Design review of a minibinder against an MGMT family protein

The starting design is a 63-residue minibinder that lays two helices and their connecting loop against an MGMT family protein from Pseudomonadota. All structures and effects on binding described here come from computational prediction, not from laboratory tests.

Target sequence: MKSVEAKPKAEHAAILRAIAAIPPGCVASYGEIAARAGLPKRARLVGRVLGETPAGVAPWYRVLRSDGRIAFPPGSREFREQVRRLAAEGVLVRNGRVDLAAHGWERNLDDLLWGPPPPAKKAARGKRRPTGD

Starting binder: SNMSEREELEFKLMMIKGFLYHVNAIKNGEAKAENEPYDGGITPEDDIAEWEKKKAAVLKKLQ

This is the structural model for those sequences.
């Protein structure tokens, strides 16, 4: 039975599990992580959980704002570190932003829940992304 | 993880800075609070004050 009164530890753990589940080469927004953790109205809690997360526990660098922007000042040491980690996984950052359509975890989840089946864009092209690895 | 205490503090400082940058962007209208907007009972300024205190505490330990 799902608890109506989820404890803070359970909420933090659910969010950490959702962050940990972001595959390499993918990114997710605070709101998407909250929704996948079963806490769709707790996007701010995701930020708090990240701020309290010990090193090495979760792939923090795969978490972005909903507009695809990195949540560090451009040009800062922290911004460059996130860009570097994302680049190592083939995720390009342009003007402080990642193309969520190209690198979204399951960006089609919203389409599956609220809209028609995803278009056969990938199947219509029948090939990988046009960039060489 | 096999990080030193200093490395853990530097990581914590980084994550606090990210939180503060994001909340400041929301306060300034440069970002959205997504599905959890700030209401009149809790403001971006409240979160900033709390997390600036956390930042100061970490910086003191790094001295």
């Amino acid at each position: 039975m799902k608890s109506v009164e989820a404890k803070p530890k359970a909420e933090h753990a659910a969010i950490l599990r959702a962050i940990a589940a972001i595959p390499p080469g993918c990114v997710a927004s605070y709101g998407e992580i909250a929704a996948r953790a079963g806490l769709p109205k707790r996007a701010r809690l995701v930020g708090r959980v990240l701020g309290e997360t010990p090193a090495g526990v979760a792939p923090w660098y795969r978490v972005l704002r909903s507009d695809g922007r990195i949540a560090f000042p451009p040009g800062s040491r922290e911004f460059r570190e996130q860009v570097r980690r994302l680049a190592a996984e083939g995720v390009l950052v342009r003007n402080g932003r990642v193309d969520l359509a190209a690198h979204g975890w399951e960006r089609n989840l919203d389409d599956l829940l609220w809209g028609p089946p995803p278009p056969a864009k990938k199947a219509a092209r029948g090939k990988r992304r046009p960039t060489g690895d | 993880s096999n990080m030193s205490e200093r490395e853990e503090l530097e990581f914590k400082l980084m994550m606090i800075k990210g939180f503060l940058y994001h909340v400041n962007a929301i306060k300034n209208g440069e970002a959205k609070a997504e599905n959890e907007p700030y209401d009149g009972g809790i403001t971006p300024e409240d979160d900033i004050a709390e997390w600036e205190k956390k930042k100061a505490a970490v910086l003191k330990k790094l001295q």

On the binder's first helix, F11, M14 and M15 surround target W60, K17 pairs with target E78, Y21 lies on target A71, F72 and P73, and H22 meets target Y30 and R65. In the connecting loop, E34 hydrogen-bonds around target S29, G31 and S66, while E36 forms salt bridges with target R42 and R44. The second helix presents D47, E50 and W51 to target R48. Each mutant is built on and compared with the template, meaning the best design so far.

Mutant 1. The predicted outcome of E36S is a loss of binding. The glutamate bridges target R42 and R44 and hydrogen-bonds to the backbone of target A43 and R44, whereas the short, neutral serine holds no steady contact. Binder N35 and P37 pick up new contacts, apparently too little to compensate.

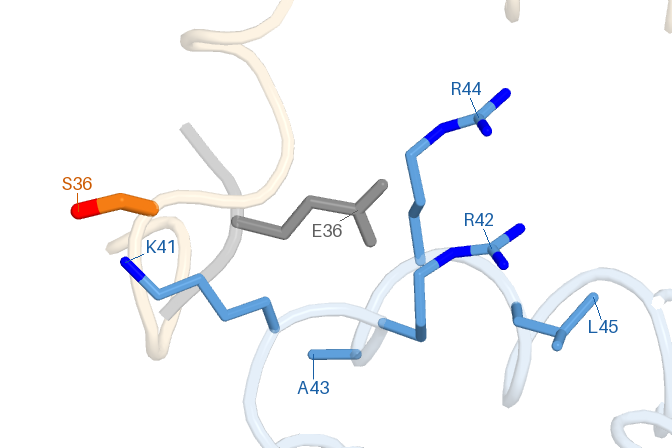
E36S beside target K41 to L45, with the old side chain gray, the new one orange and target residues blue. In every panel, a dashed line is a polar contact in that particular model; the text goes by what most predictions agree on, which may be fewer bonds.

Mutant 2. Versus the template, E34R is predicted to be a much weaker binder. The model cannot place it with confidence, so its contacts are unknown. A plausible reason is that arginine, long and positive, cannot accept the hydrogen bonds that glutamate takes from target S29 and the backbone of G31 and S66.

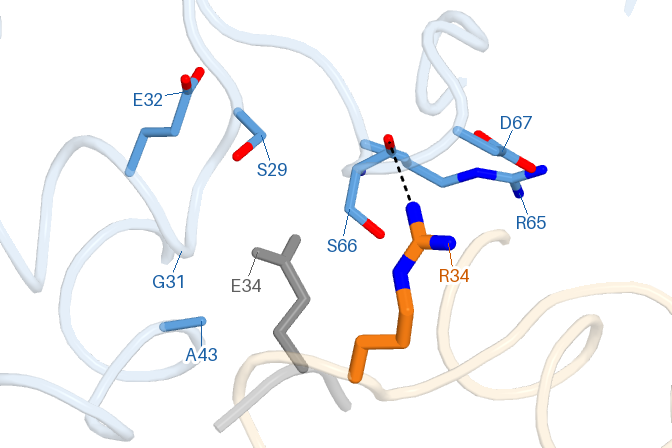
E34R with target S29, G31, R65 and S66.

Mutant 3. F11Y+E36L is classed as affinity-reducing in the prediction. Tyrosine keeps the phenylalanine's contacts with target P54, A55 and W60. Leucine rests on target A43 and R44 but forms no salt bridges or hydrogen bonds. That points toward position 36, although the two mutations are not tested separately.

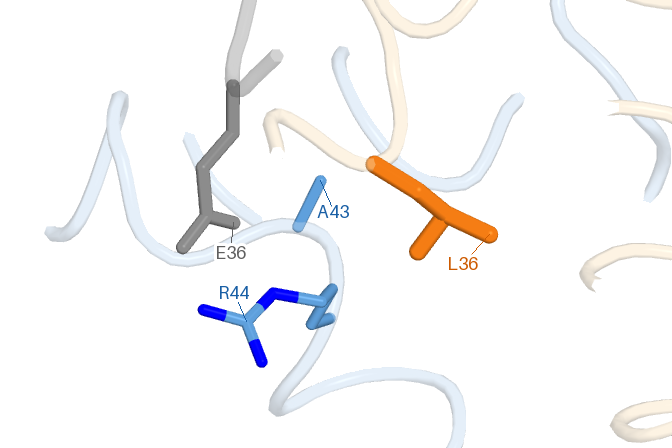
E36L near target A43 and R44, with the old binder overlaid on the new pose.

Mutant 4. M3F brings a predicted gain in binding. Near the binder's N-terminus, methionine touches only target A55, while phenylalanine covers both A55 and G56, and binder E8 also settles against A55. A flat ring probably suits this loop, where small residues leave the backbone accessible. M3F joins the template.

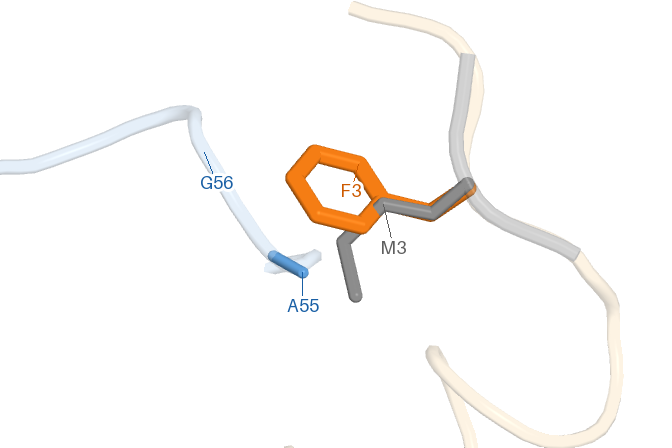
M3F with target A55 and G56.

Mutant 5. Compared with the new template, F11M is expected to bind far more weakly. Methionine still meets target P54 and A55 but loses W60, and binder F3 and E8 lose contacts with the same target loop. The ring at position 11 seems to brace this end of the interface in a way that a flexible chain does not.

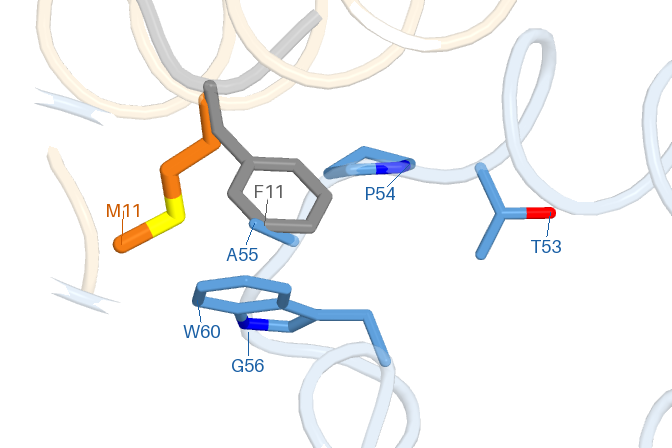
F11M with target P54, A55 and W60.

Mutant 6. E36R is predicted to be strongly affinity-reducing. Like serine, arginine gives up the glutamate's contacts and finds no steady partner. It also brings positive charge toward target K41, R42 and R44, and repulsion may explain why this loss is large.

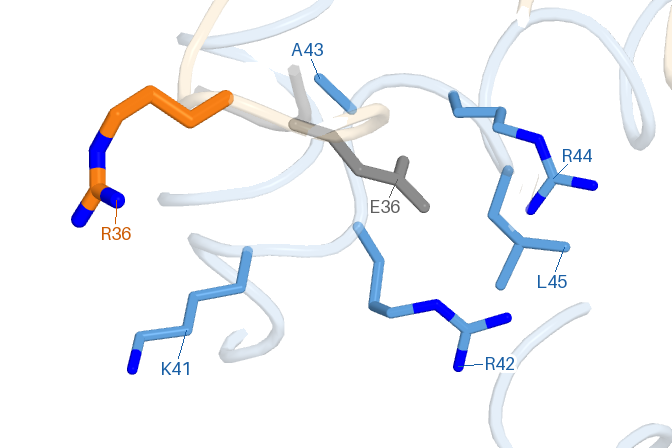
E36R beside target K41, R42 and R44.

Mutant 7. The computed outcome of M14F is a loss of binding. Phenylalanine keeps the methionine's contacts with target W60, F72 and E78 and adds E81, while binder E30 loses its backbone hydrogen bond to target R65. These contacts do not clearly explain the result, though the rigid ring may shift the helix.

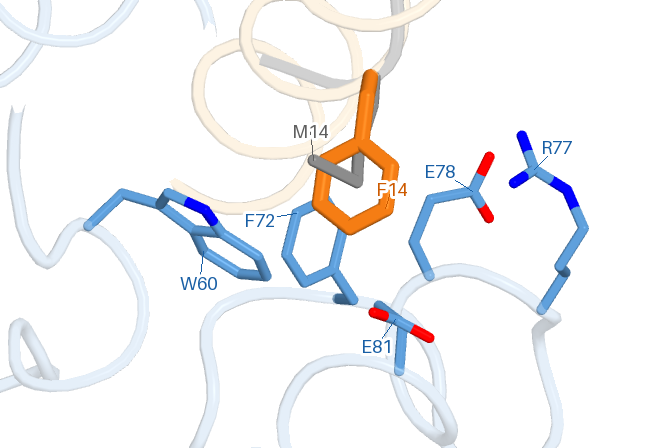
M14F among target W60, F72, E78 and E81.

Mutant 8. Against the template, F3H+E8M is probably a much weaker binder, according to the model. Histidine does not retain the phenylalanine's hold on target A55 and G56. Methionine loses the glutamate's packing on target A55 and its hydrogen bond to that backbone. Either loss could matter.

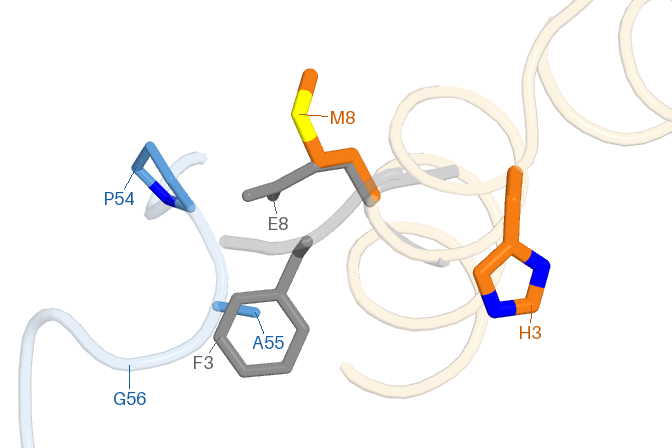
F3H and E8M near target P54, A55 and G56.

Mutant 9. The prediction classes M15W+Y21D as strongly affinity-reducing, and yields no reliable binding arrangement. Tryptophan may be too bulky where methionine fits against target L50, G51 and W60. Aspartate puts a charge where tyrosine covers nonpolar target A71, F72 and P73. Their individual effects are unknown.

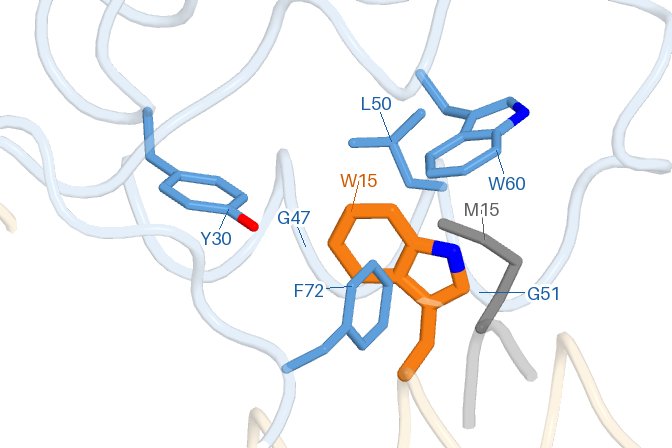
M15W with target G47, L50, G51 and W60.

Mutant 10. F3N+K17R leads to a large predicted loss of binding. Arginine preserves the lysine's salt bridge to target E78, but the small, polar asparagine loses target A55 and G56, and binder E8 stops packing on A55. Position 3 is the likelier cause, although the pairing leaves that unproven.

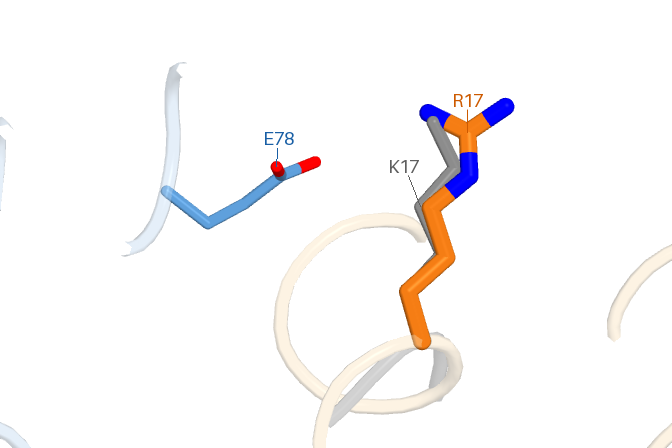
K17R with target E78.

Mutant 11. I42L is expected to bind about as well as the template. Both side chains only graze target R44 from the binder's connecting loop, so exchanging these similar hydrocarbons changes little. The template keeps I42.

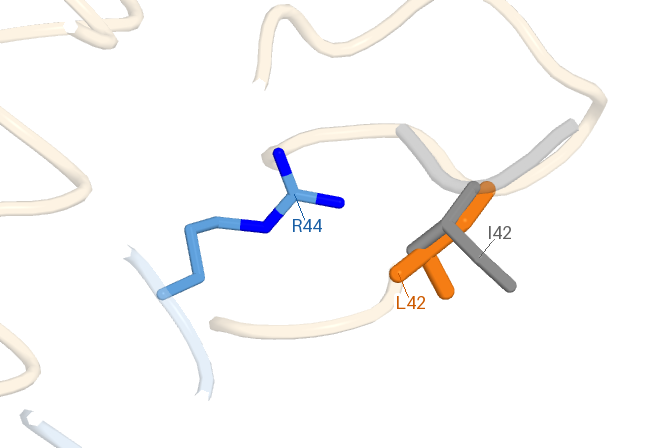
I42L near target R44.

Mutant 12. P37E is modelled as affinity-reducing. Proline brushes target R44 and glutamate only brushes target K41, but neighboring binder E36 loses its salt bridge to target R42, and binder E30 its bond to target R65. Proline's rigidity may hold the loop in a shape that an extra acid cannot make up for.

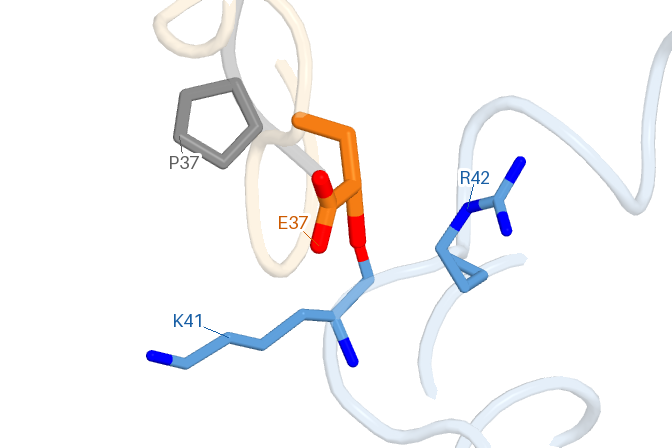
P37E near target K41 and R42, with the old binder overlaid on the new pose.

Mutant 13. The predicted result of E34Q is weaker binding. Glutamine is nearly the same size, yet it loses the hydrogen bonds to the backbone of target G31 and S66 and makes only glancing contact with target A43 and S66. The site appears to prefer a carboxylate, whose two oxygens both accept hydrogen bonds.

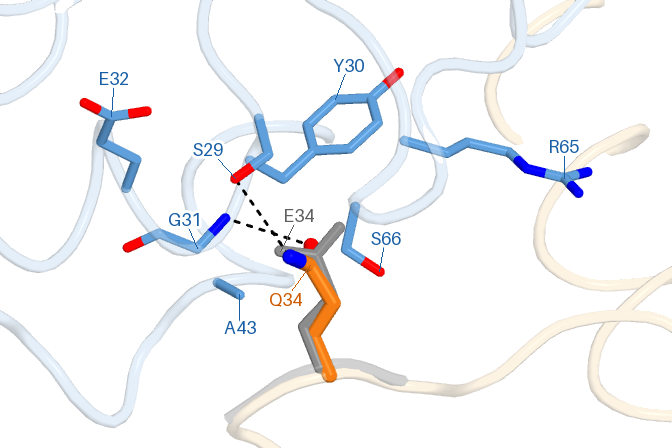
E34Q with target Y30, G31, A43 and S66.

Mutant 14. Versus the template, G18M is predicted to be the stronger binder. Glycine, in the first helix, hardly reaches target A71 and F72, whereas methionine packs against both and against target V63. It probably fills an empty nonpolar space, and it also suits a helix better than glycine does. G18M is carried forward.

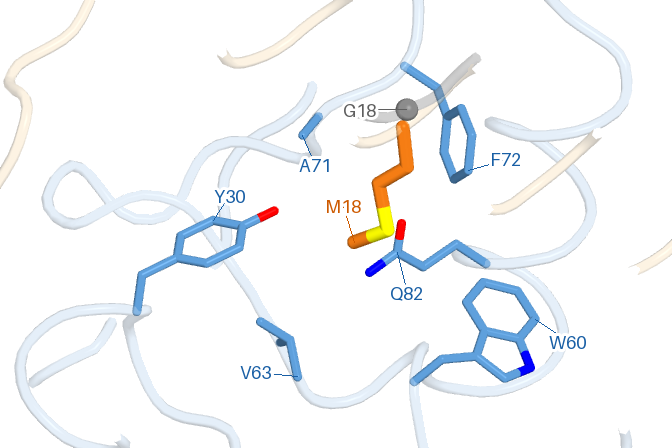
G18M among target W60, V63, A71 and F72.

Mutant 15. A25W is classed as roughly affinity-neutral by the model. Alanine makes marginal contact with target R65, while tryptophan lies on R65 and S66. Elsewhere, binder E8 releases target A55 and binder M18 trades target V63 for L50, so gains and losses may cancel. The mutation is not kept.

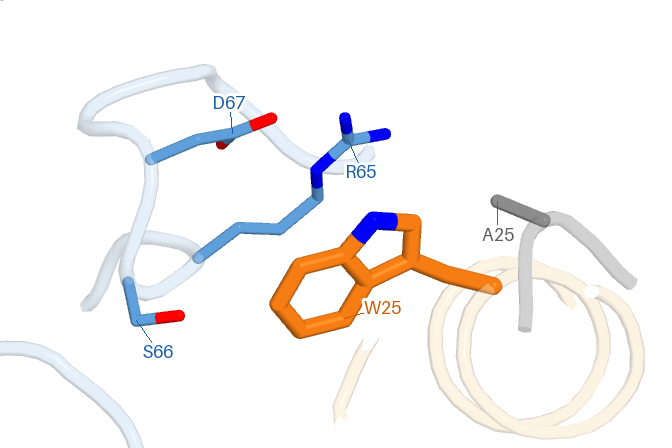
A25W with target R65, S66 and D67.

Mutant 16. The outcome of K17W+E34S is a computed loss of binding. Tryptophan touches target E78 but cannot form the lysine's salt bridge. Serine loses the glutamate's hydrogen bonds around target S29, Y30 and G31. Each removes a charged contact, and their shares cannot be separated.

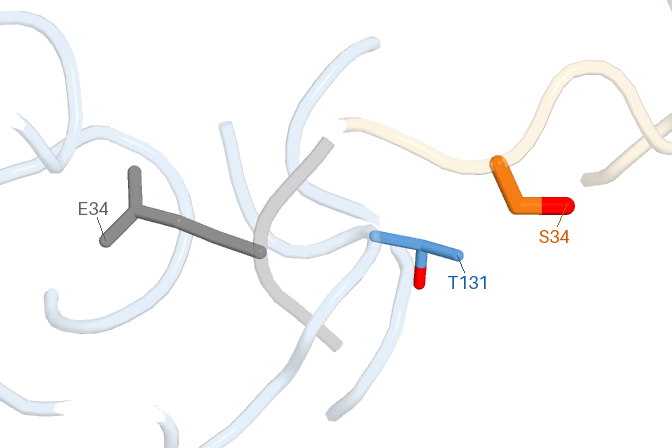
E34S with target T131, with the old binder overlaid on the new pose.

Mutant 17. E50T is expected to be a weaker binder than the template. Glutamate reaches from the second helix to form a salt bridge with target R48, and threonine makes no lasting contact. With no other contact changing, the lost charge pair is the likely cause.

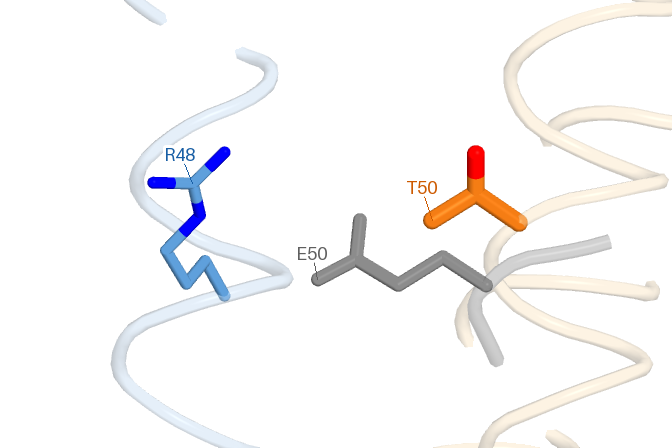
E50T with target R48.

Mutant 18. E30W+E34D is predicted to be about affinity-neutral. Position 30 bonds to target R65 through its own backbone, which tryptophan preserves. Aspartate loses the bonds to target S29 and Y30 but hydrogen-bonds to target S66 and the backbone of G31. A shorter acid thus seems tolerable, at least in this pair. The template stays unchanged.

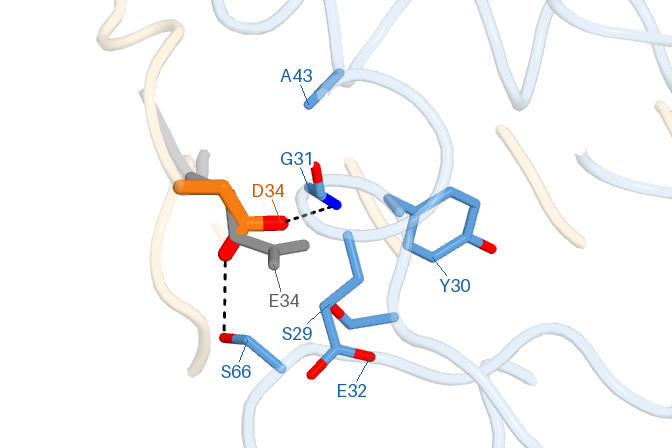
E34D with target S29, Y30, G31 and S66.

Mutant 19. H22Y+A25Y gives a predicted gain in binding. Y22 keeps the histidine's contact with target Y30 and trades R65 for A43, while Y25 packs on target R65, which alanine scarcely reaches. Binder F19 and I26 gain target R44, although binder E30 loses its bond to R65. The rings may work by dividing this surface between them, but neither is tested alone. Both join the template.

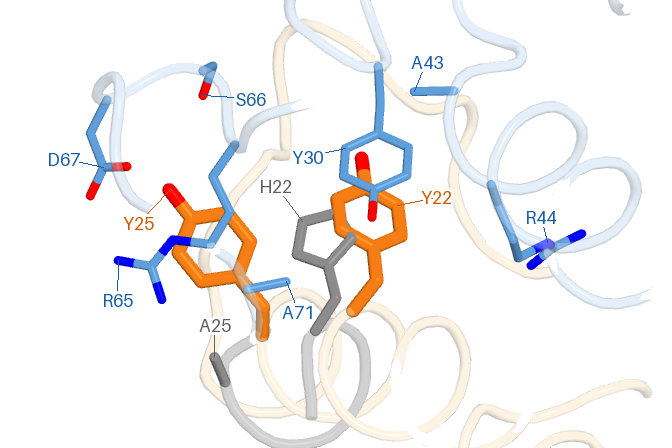
H22Y and A25Y with target Y30, A43, R44 and R65.

The best design overall is this last one, M3F+G18M+H22Y+A25Y relative to the start. It is predicted to bind far better than the starting design, with a confidently modelled interface.

Final binder: SNFSEREELEFKLMMIKMFLYYVNYIKNGEAKAENEPYDGGITPEDDIAEWEKKKAAVLKKLQ

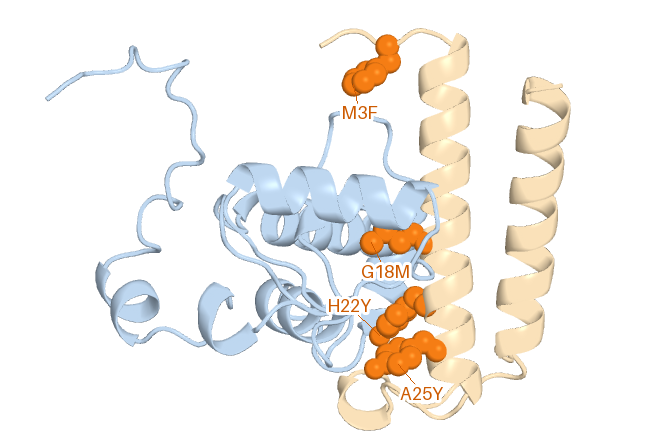
The final complex, with the target pale blue, the binder pale orange and side chains that differ from the start as orange spheres.

The predictions favor a long nonpolar face on the binder's first helix and N-terminus. Phenylalanine suits position 3 over target A55 and G56, and position 11 needs a ring that reaches target W60. Methionines at 14, 15 and 18 fit the surface formed by target L50, W60 and F72. Tyrosines at 21, 22 and 25 extend the face across target P73, Y30 and R65.

Around that face, the predictions favor complementary charge: a base at binder 17 for target E78, and acids at 47 and 50 for target R44 and R48. They also favor acids at 34 and 36, with proline at 37. That evidence comes from earlier templates, since in the final model the loop shifts: E36 loses its salt bridges, and binder residues 33 to 36 hydrogen-bond to target K41, A43 and R44, largely through the backbone.

The changes to avoid, on these predictions, are arginine at 34 or 36, neutral replacements for the acids at 34, 36 and 50, and probably polar residues at 3. Added bulk is not enough in itself: it pays off at 18, where glycine leaves room, but costs predicted binding at 14, which is already well packed.